# A nanobody against bacterial acylphosphatase, one mutation at a time

The target was a bacterial acylphosphatase, and the starting design was a nanobody (VHH).

Target sequence: MNARAVREYALIEGEVQGVGFRWFVRSCALRFSLTGWVRNRCDGAVELEAQGEPAALEAFFELVREGPRFAEVRSLTRRRVGIESGYHFEIVF

Starting design: QVQLVESGGGLVQAGGSLRLSCAASGSSISDMVMGWYRQAPGKQRELVAAIFFGGGTYYADSVKGRFTISRGNAKNTVYLQMNSLSVEDTAVYYCAAAEFFSAFGGRLKAPWAYWGQGTQVTVSS

The predicted pose of the binder on its target:
């Protein structure tokens, strides 16, 4: 467990479903050694929790804000949440 | 509840520097996004800088490279280091706190729930 890790919840709104967004997020999370999850919401948004080193998390969110090809991220909302144990980043269906 | 008190304002010559402090009490600010706003006479408040939970920052284009926001969690305090000041920076500076924030394109928005009373910064030519 990393004593300096932080965890955030994020909500991504825009043209973000059906464009490979969740797999893009997981790919970025793995590159930055983040743990957490990502899923589609029924309202068309994508939501996630990501945990790791603060600098890595910031770099991760810079990529998420750009999104993959064909996505349009209109807003990215972030909130601090409590740390959870775990070593994986999963797509949740 | 969080109470915010700004300090460090004053009169400074153009080209000079000031460091503003925002002391928080009531709750820890480590889980909050913190921001500095300024308001010149007759103008709307504008967001100058913000610092996120993990240390990431946001700066208005007008202050990039000159201002630095930082956080001292042990002292429950947020700072704004202001360098290369000009008369255009003259304003009342306000500290604000929110539990979350949203990015819309290049703009940052947050439901700023807590505000300080402000500290005057006056830059003389």

Every structure here was computed, and every binding outcome was judged from those structures rather than measured. Residues are numbered sequentially along each chain, not by an antibody scheme.

The starting design sat along a target strand running from S75 to R80. Its third binding loop, CDR3, paired with that strand through backbone hydrogen bonds, binder F101 to target R78 and binder A103 to target L76. In the same loop, E99 formed a salt bridge with target R79, F100 lay against target T77 and R79, S102 hydrogen-bonded to target T77, and F104 rested on target S75. From CDR2, binder F53 covered target R78, R79 and R80, while in CDR1 the S30 backbone and the D31 side chain held target R80.

Each round made one mutation in the incumbent, the best binder design up to that point.

## Round 1: F53W

Binder F53, which lay across target R78, R79 and R80, was enlarged to tryptophan. Engineered into the incumbent, F53W was predicted to preserve binding at about the same level, and the starting design stayed in place.

W53 kept the arginine contacts and also met target E8, both packing against it and forming a hydrogen bond. The site apparently had room for a larger ring, but an exposed hydrogen bond competes with water and may have added little.

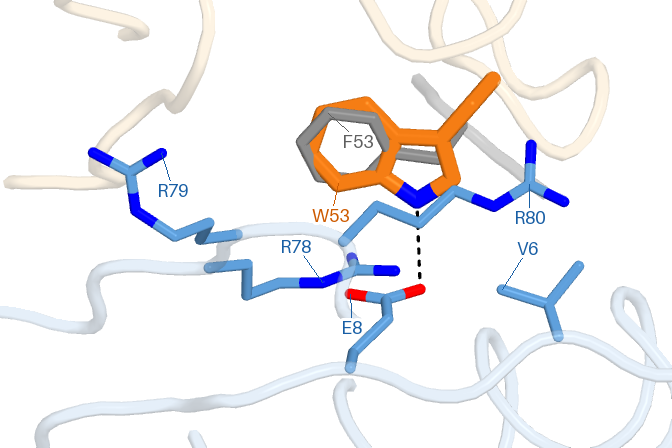
Close-up of F53W with target E8, R78, R79 and R80, showing the old side chain in gray, the new one in orange and target residues in blue. Throughout, dashed lines are the polar contacts of just the one model drawn; a bond that most other predictions lack is treated as absent in the text.

## Round 2: S102P

Proline replaced binder S102, which touched target T77 and hydrogen-bonded to it. The model suggested that S102P left affinity far lower than before, so serine was retained.

The variant could not be placed on the target with confidence. Proline has neither a hydroxyl nor a backbone NH, and its ring restricts the chain. It probably removed the bond to T77 and may also have distorted the strand pairing on either side.

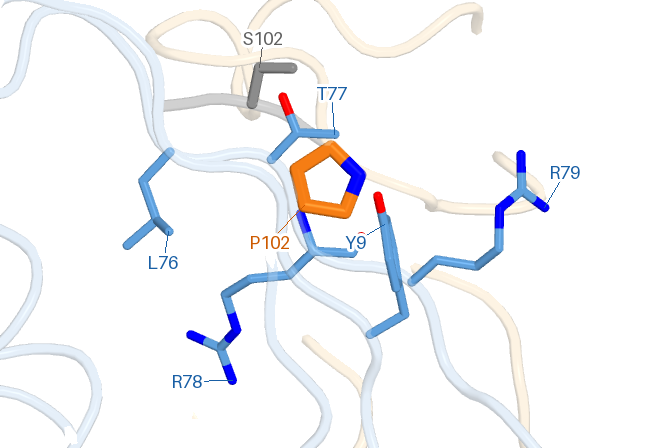
S102P laid onto the earlier design's pose, with target L76, T77, R78 and R79.

## Round 3: F100I

Binder F100, whose ring rested on target T77 and R79, became isoleucine. The computed verdict on F100I was a large loss, and the incumbent stood.

No reliable binding arrangement emerged. Isoleucine is hydrophobic too, but it is shorter and branches near the backbone, so it likely could not supply the flat face that an aromatic ring offers an arginine.

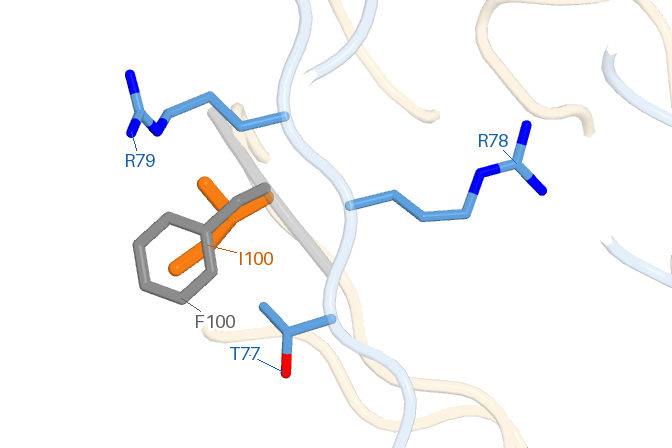
F100I beside target T77, R78 and R79.

## Round 4: F53Y

This mutation added a hydroxyl to binder F53, the ring covering target R78, R79 and R80. When placed in the incumbent, F53Y shifted predicted binding sharply for the worse and was dropped.

The model gave no dependable complex, so there were no contacts to explain the result. Size alone seemed an unlikely cause, since tryptophan had been tolerated. One possibility was that a hydroxyl at the tip of the ring landed where it did not fit.

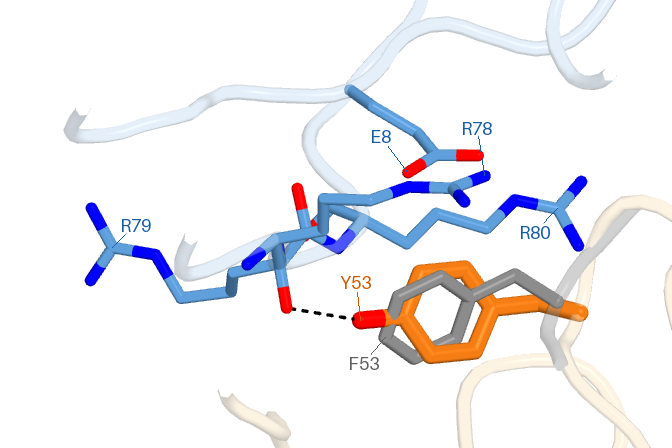
F53Y with target E8, R78, R79 and R80.

## Round 5: S102T

Binder S102, the hydrogen-bond partner of target T77, gained a methyl group by becoming threonine. Built into the incumbent, S102T was predicted to tighten binding greatly, and this variant became the new incumbent.

T102 made the same kinds of contact as serine, packing against T77 and hydrogen-bonding to it, so the contacts alone did not account for the gain. Threonine favors an extended backbone, and it may have steadied the loop in its strand-pairing shape while keeping the hydroxyl.

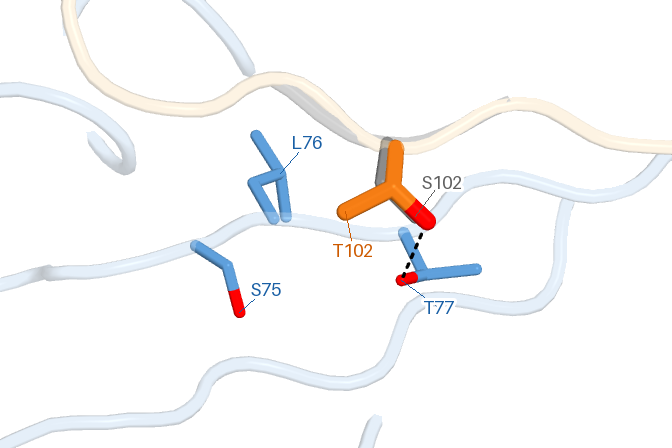
S102T next to target S75, L76 and T77.

## Round 6: F53K

Lysine replaced binder F53, which in the new incumbent touched target E8 as well as R78, R79 and R80. The model suggested that F53K left affinity much lower, and phenylalanine stayed.

The nanobody's position on the target became uncertain. Although lysine could in principle pair with E8, it would bring a positive charge to a row of arginines. Repulsion and the loss of the ring's broad surface were plausible causes.

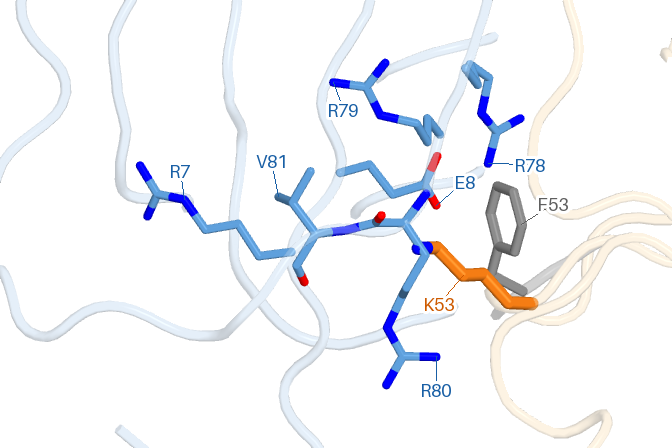
F53K overlaid on the earlier design's pose, with target E8, R78, R79 and R80.

## Round 7: T102A

Binder T102, which leaned on target T77 and hydrogen-bonded to it, was trimmed to alanine. For T102A, the predicted verdict was a heavy loss, so threonine was carried forward.

No well-defined complex was found. Alanine lacks both the hydroxyl and the branching of threonine. With serine workable, threonine much better, and proline and alanine both poor, the position appeared to need a hydroxyl for T77 and to benefit from a branched side chain.

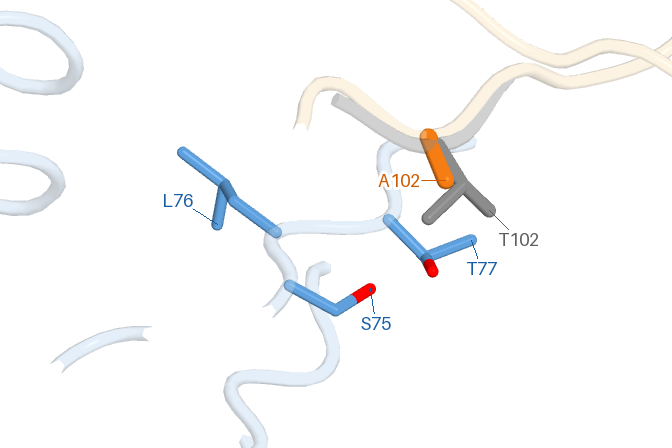
T102A with target S75, L76 and T77.

## Round 8: F52G

Binder F52 only grazed target E58 and R78, and glycine removed its side chain entirely. When placed in the incumbent, F52G left computed binding about where it was and was not adopted.

G52 had no consistent contact with the target, and the hydrogen bond from the binder's S30 backbone to target R80 also disappeared. Neither the ring nor that bond seemed to contribute much, in contrast to the sensitive ring next door at binder position 53.

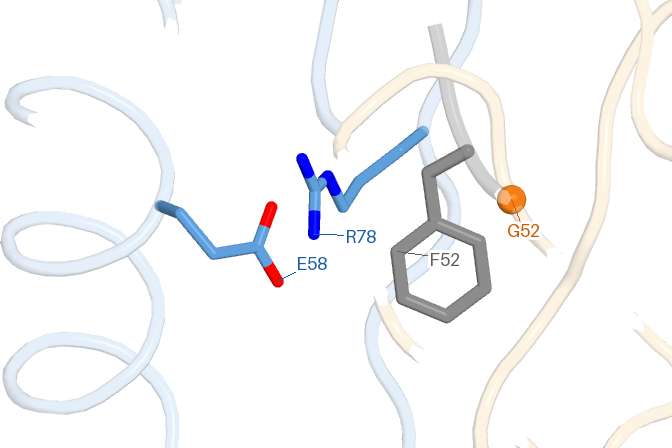
F52G near target E58 and R78.

## Round 9: F101S

Serine replaced binder F101, which packed against target R78 and shared a backbone hydrogen bond with it. Introduced into the incumbent, F101S was predicted to loosen binding severely, and it was set aside.

The model could not settle on a placement for this variant. Serine can make the same backbone bond, so the loss pointed to the side chain. The ring may have covered R78 and helped hold the paired backbones together.

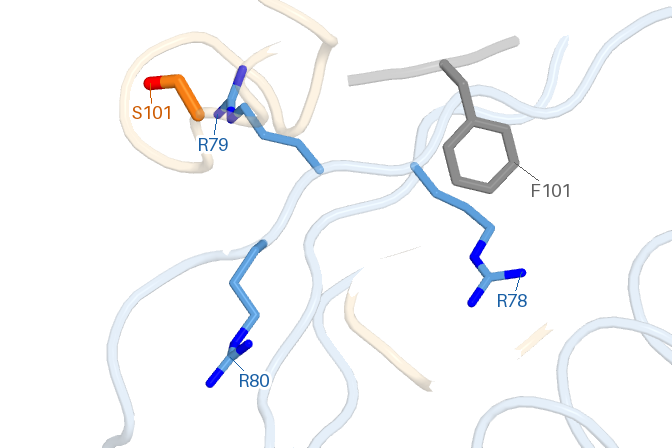
F101S laid onto the earlier design's pose, with target R78, R79 and R80.

## Round 10: A103L

Binder A103, which paired with the backbone of target L76 and by now also touched target R65, was extended to leucine. The model suggested that A103L left affinity higher than before. The variant, carrying T102 and L103, became the incumbent.

L103 kept both the backbone bond to L76 and the contact with R65, a helix residue. With no new partner in sight, a reasonable inference was that the longer side chain fitted more fully against the nonpolar stretch of that arginine.

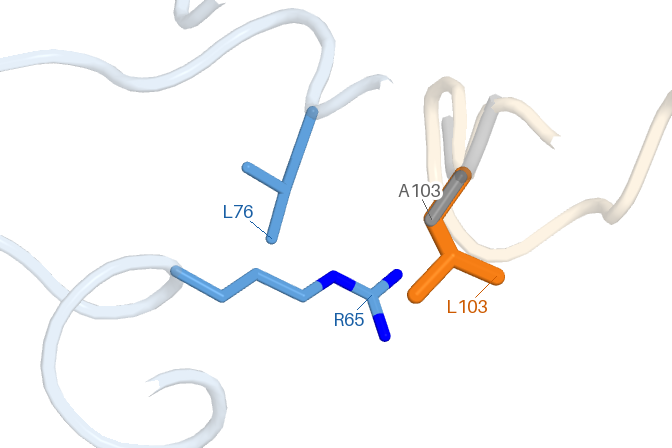
A103L with target R65 and L76.

## Round 11: F100Y

Binder F100, still lying on target T77 and R79, was changed to tyrosine. The computed verdict on F100Y was neutral, and the incumbent kept phenylalanine.

Y100 rested on the same target residues. Set beside the isoleucine result, this suggested that the aromatic ring was what mattered here. The added hydroxyl, so costly at binder position 53, made little difference in these surroundings.

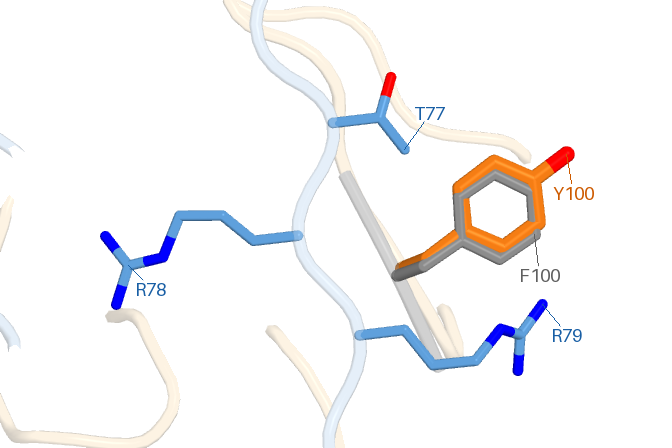
F100Y beside target T77, R78 and R79.

## Round 12: F104Y

Tyrosine replaced binder F104, which rested on target S75. When placed in the incumbent, F104Y left predicted binding essentially unchanged and was not carried forward.

Y104 stayed against S75 and picked up no new partner. At this end of the interface, its hydroxyl probably remained in water.

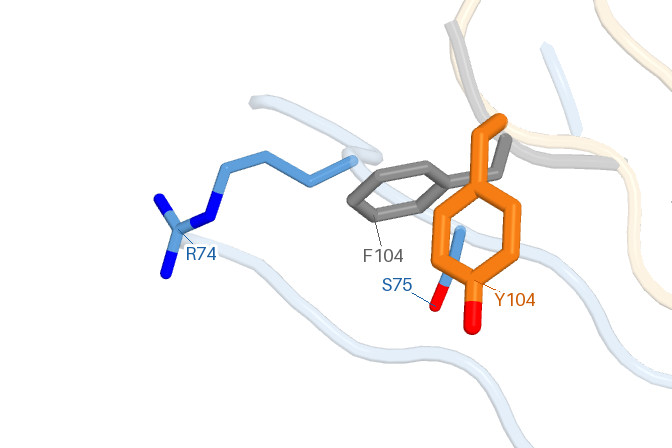
F104Y near target R74 and S75.

## Round 13: F104I

The same binder ring, F104 against target S75, was next exchanged for isoleucine. Engineered into the incumbent, F104I was expected to preserve binding, and the incumbent again stayed as it was.

I104 only brushed target R74 and S75. Since that weaker contact carried no evident cost, position 104 appeared to be peripheral, unlike binder position 100, where the same substitution had fared badly.

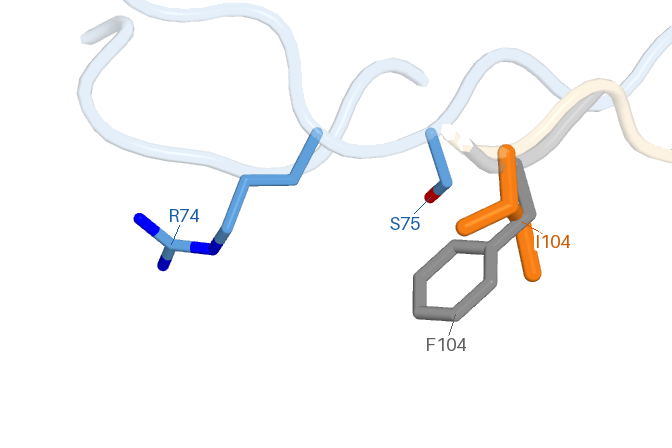
F104I with target R74 and S75.

## Round 14: G54A

Binder G54, in faint contact with target P54, A55 and E58, became alanine. The model suggested that G54A raised affinity, and A54 joined T102 and L103 in a new incumbent.

The alanine packed against P54, L57 and E58 of a target helix. Elsewhere, binder D31 stopped packing against target R80 but kept its salt bridge. The methyl group likely filled a small gap beside the helix, and replacing glycine may also have made CDR2 less floppy.

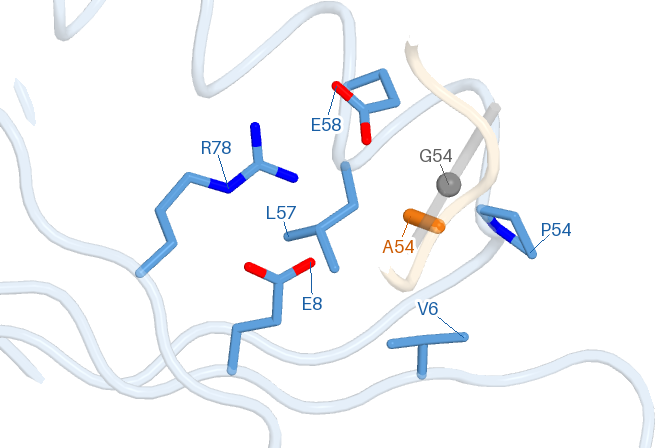
Binder G54A with target P54, L57, E58 and R78.

## Round 15: E99K

This mutation reversed the charge of binder E99, which formed a salt bridge with target R79. The predicted verdict on E99K was neutral, and glutamate was kept.

K99 lost the bridge and made only glancing contact with target R79 and R80. The bridge may have been exposed and worth little, and a flexible lysine could probably turn away from the arginines here more easily than at binder position 53.

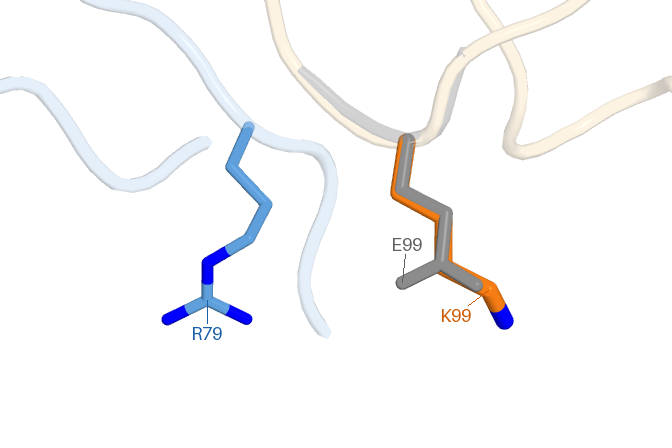
E99K beside target R79.

## Round 16: F101W

Binder F101, packed against target R78 and bonded to its backbone, was enlarged to tryptophan. When placed in the incumbent, F101W caused a large unfavorable shift in modelled binding and was rejected.

W101 kept both contacts with R78, and binder G105 gained a backbone hydrogen bond with target R74. CDR2, however, lost ground: binder F53 no longer packed against target R78, binder A54 left target L57, and the binder's G56 backbone lost its hydrogen bond to target E58. The bulkier ring probably nudged CDR2 out of place. With serine also poor, the position seemed to need something close to phenylalanine in size.

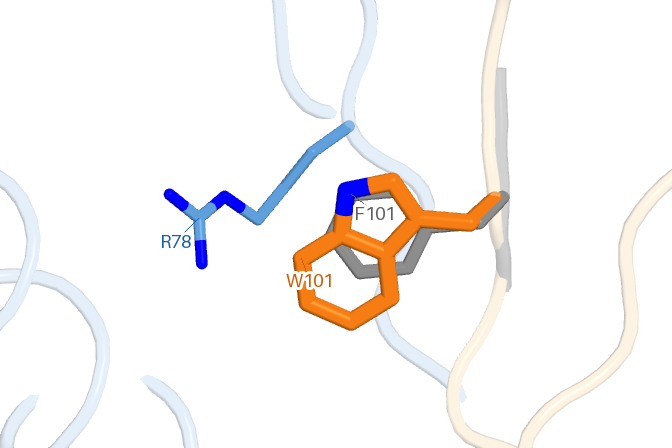
F101W with target R78.

## The final design

The best design overall was the incumbent from round 14, which combined S102T, A103L and G54A. Its predicted binding was far better than that of the starting design, and its interface was modelled with confidence.

Final sequence: QVQLVESGGGLVQAGGSLRLSCAASGSSISDMVMGWYRQAPGKQRELVAAIFFAGGTYYADSVKGRFTISRGNAKNTVYLQMNSLSVEDTAVYYCAAAEFFTLFGGRLKAPWAYWGQGTQVTVSS

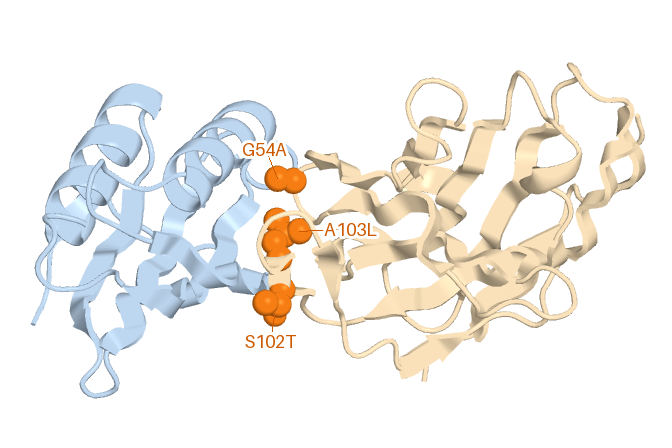
The whole final complex, with the target in pale blue, the binder in pale orange and the side chains that differ from the start as orange spheres.

## What this target wants from a binder

The predictions favored a CDR3 that paired backbone to backbone with target L76 and R78, supported by well-fitted side chains at binder positions 100 to 103. That meant phenylalanine or tyrosine at 100 over target T77 and R79, phenylalanine at 101 against target R78, threonine at 102 to hydrogen-bond with target T77, and leucine at 103 against target R65. In CDR2, they favored phenylalanine or tryptophan at 53 across the target's row of arginines, and alanine over glycine at 54 against the nearby helix.

The predictions disfavored tyrosine or lysine at binder position 53, isoleucine at 100, serine or tryptophan at 101, and proline or alanine at 102. Binder positions 52, 99 and 104 tolerated the changes tried, even the loss of a salt bridge. Although this target surface was rich in positive charge, predicted binding appeared to depend chiefly on strand pairing, a well-placed hydroxyl and nonpolar side chains of suitable shape laid against the arginines.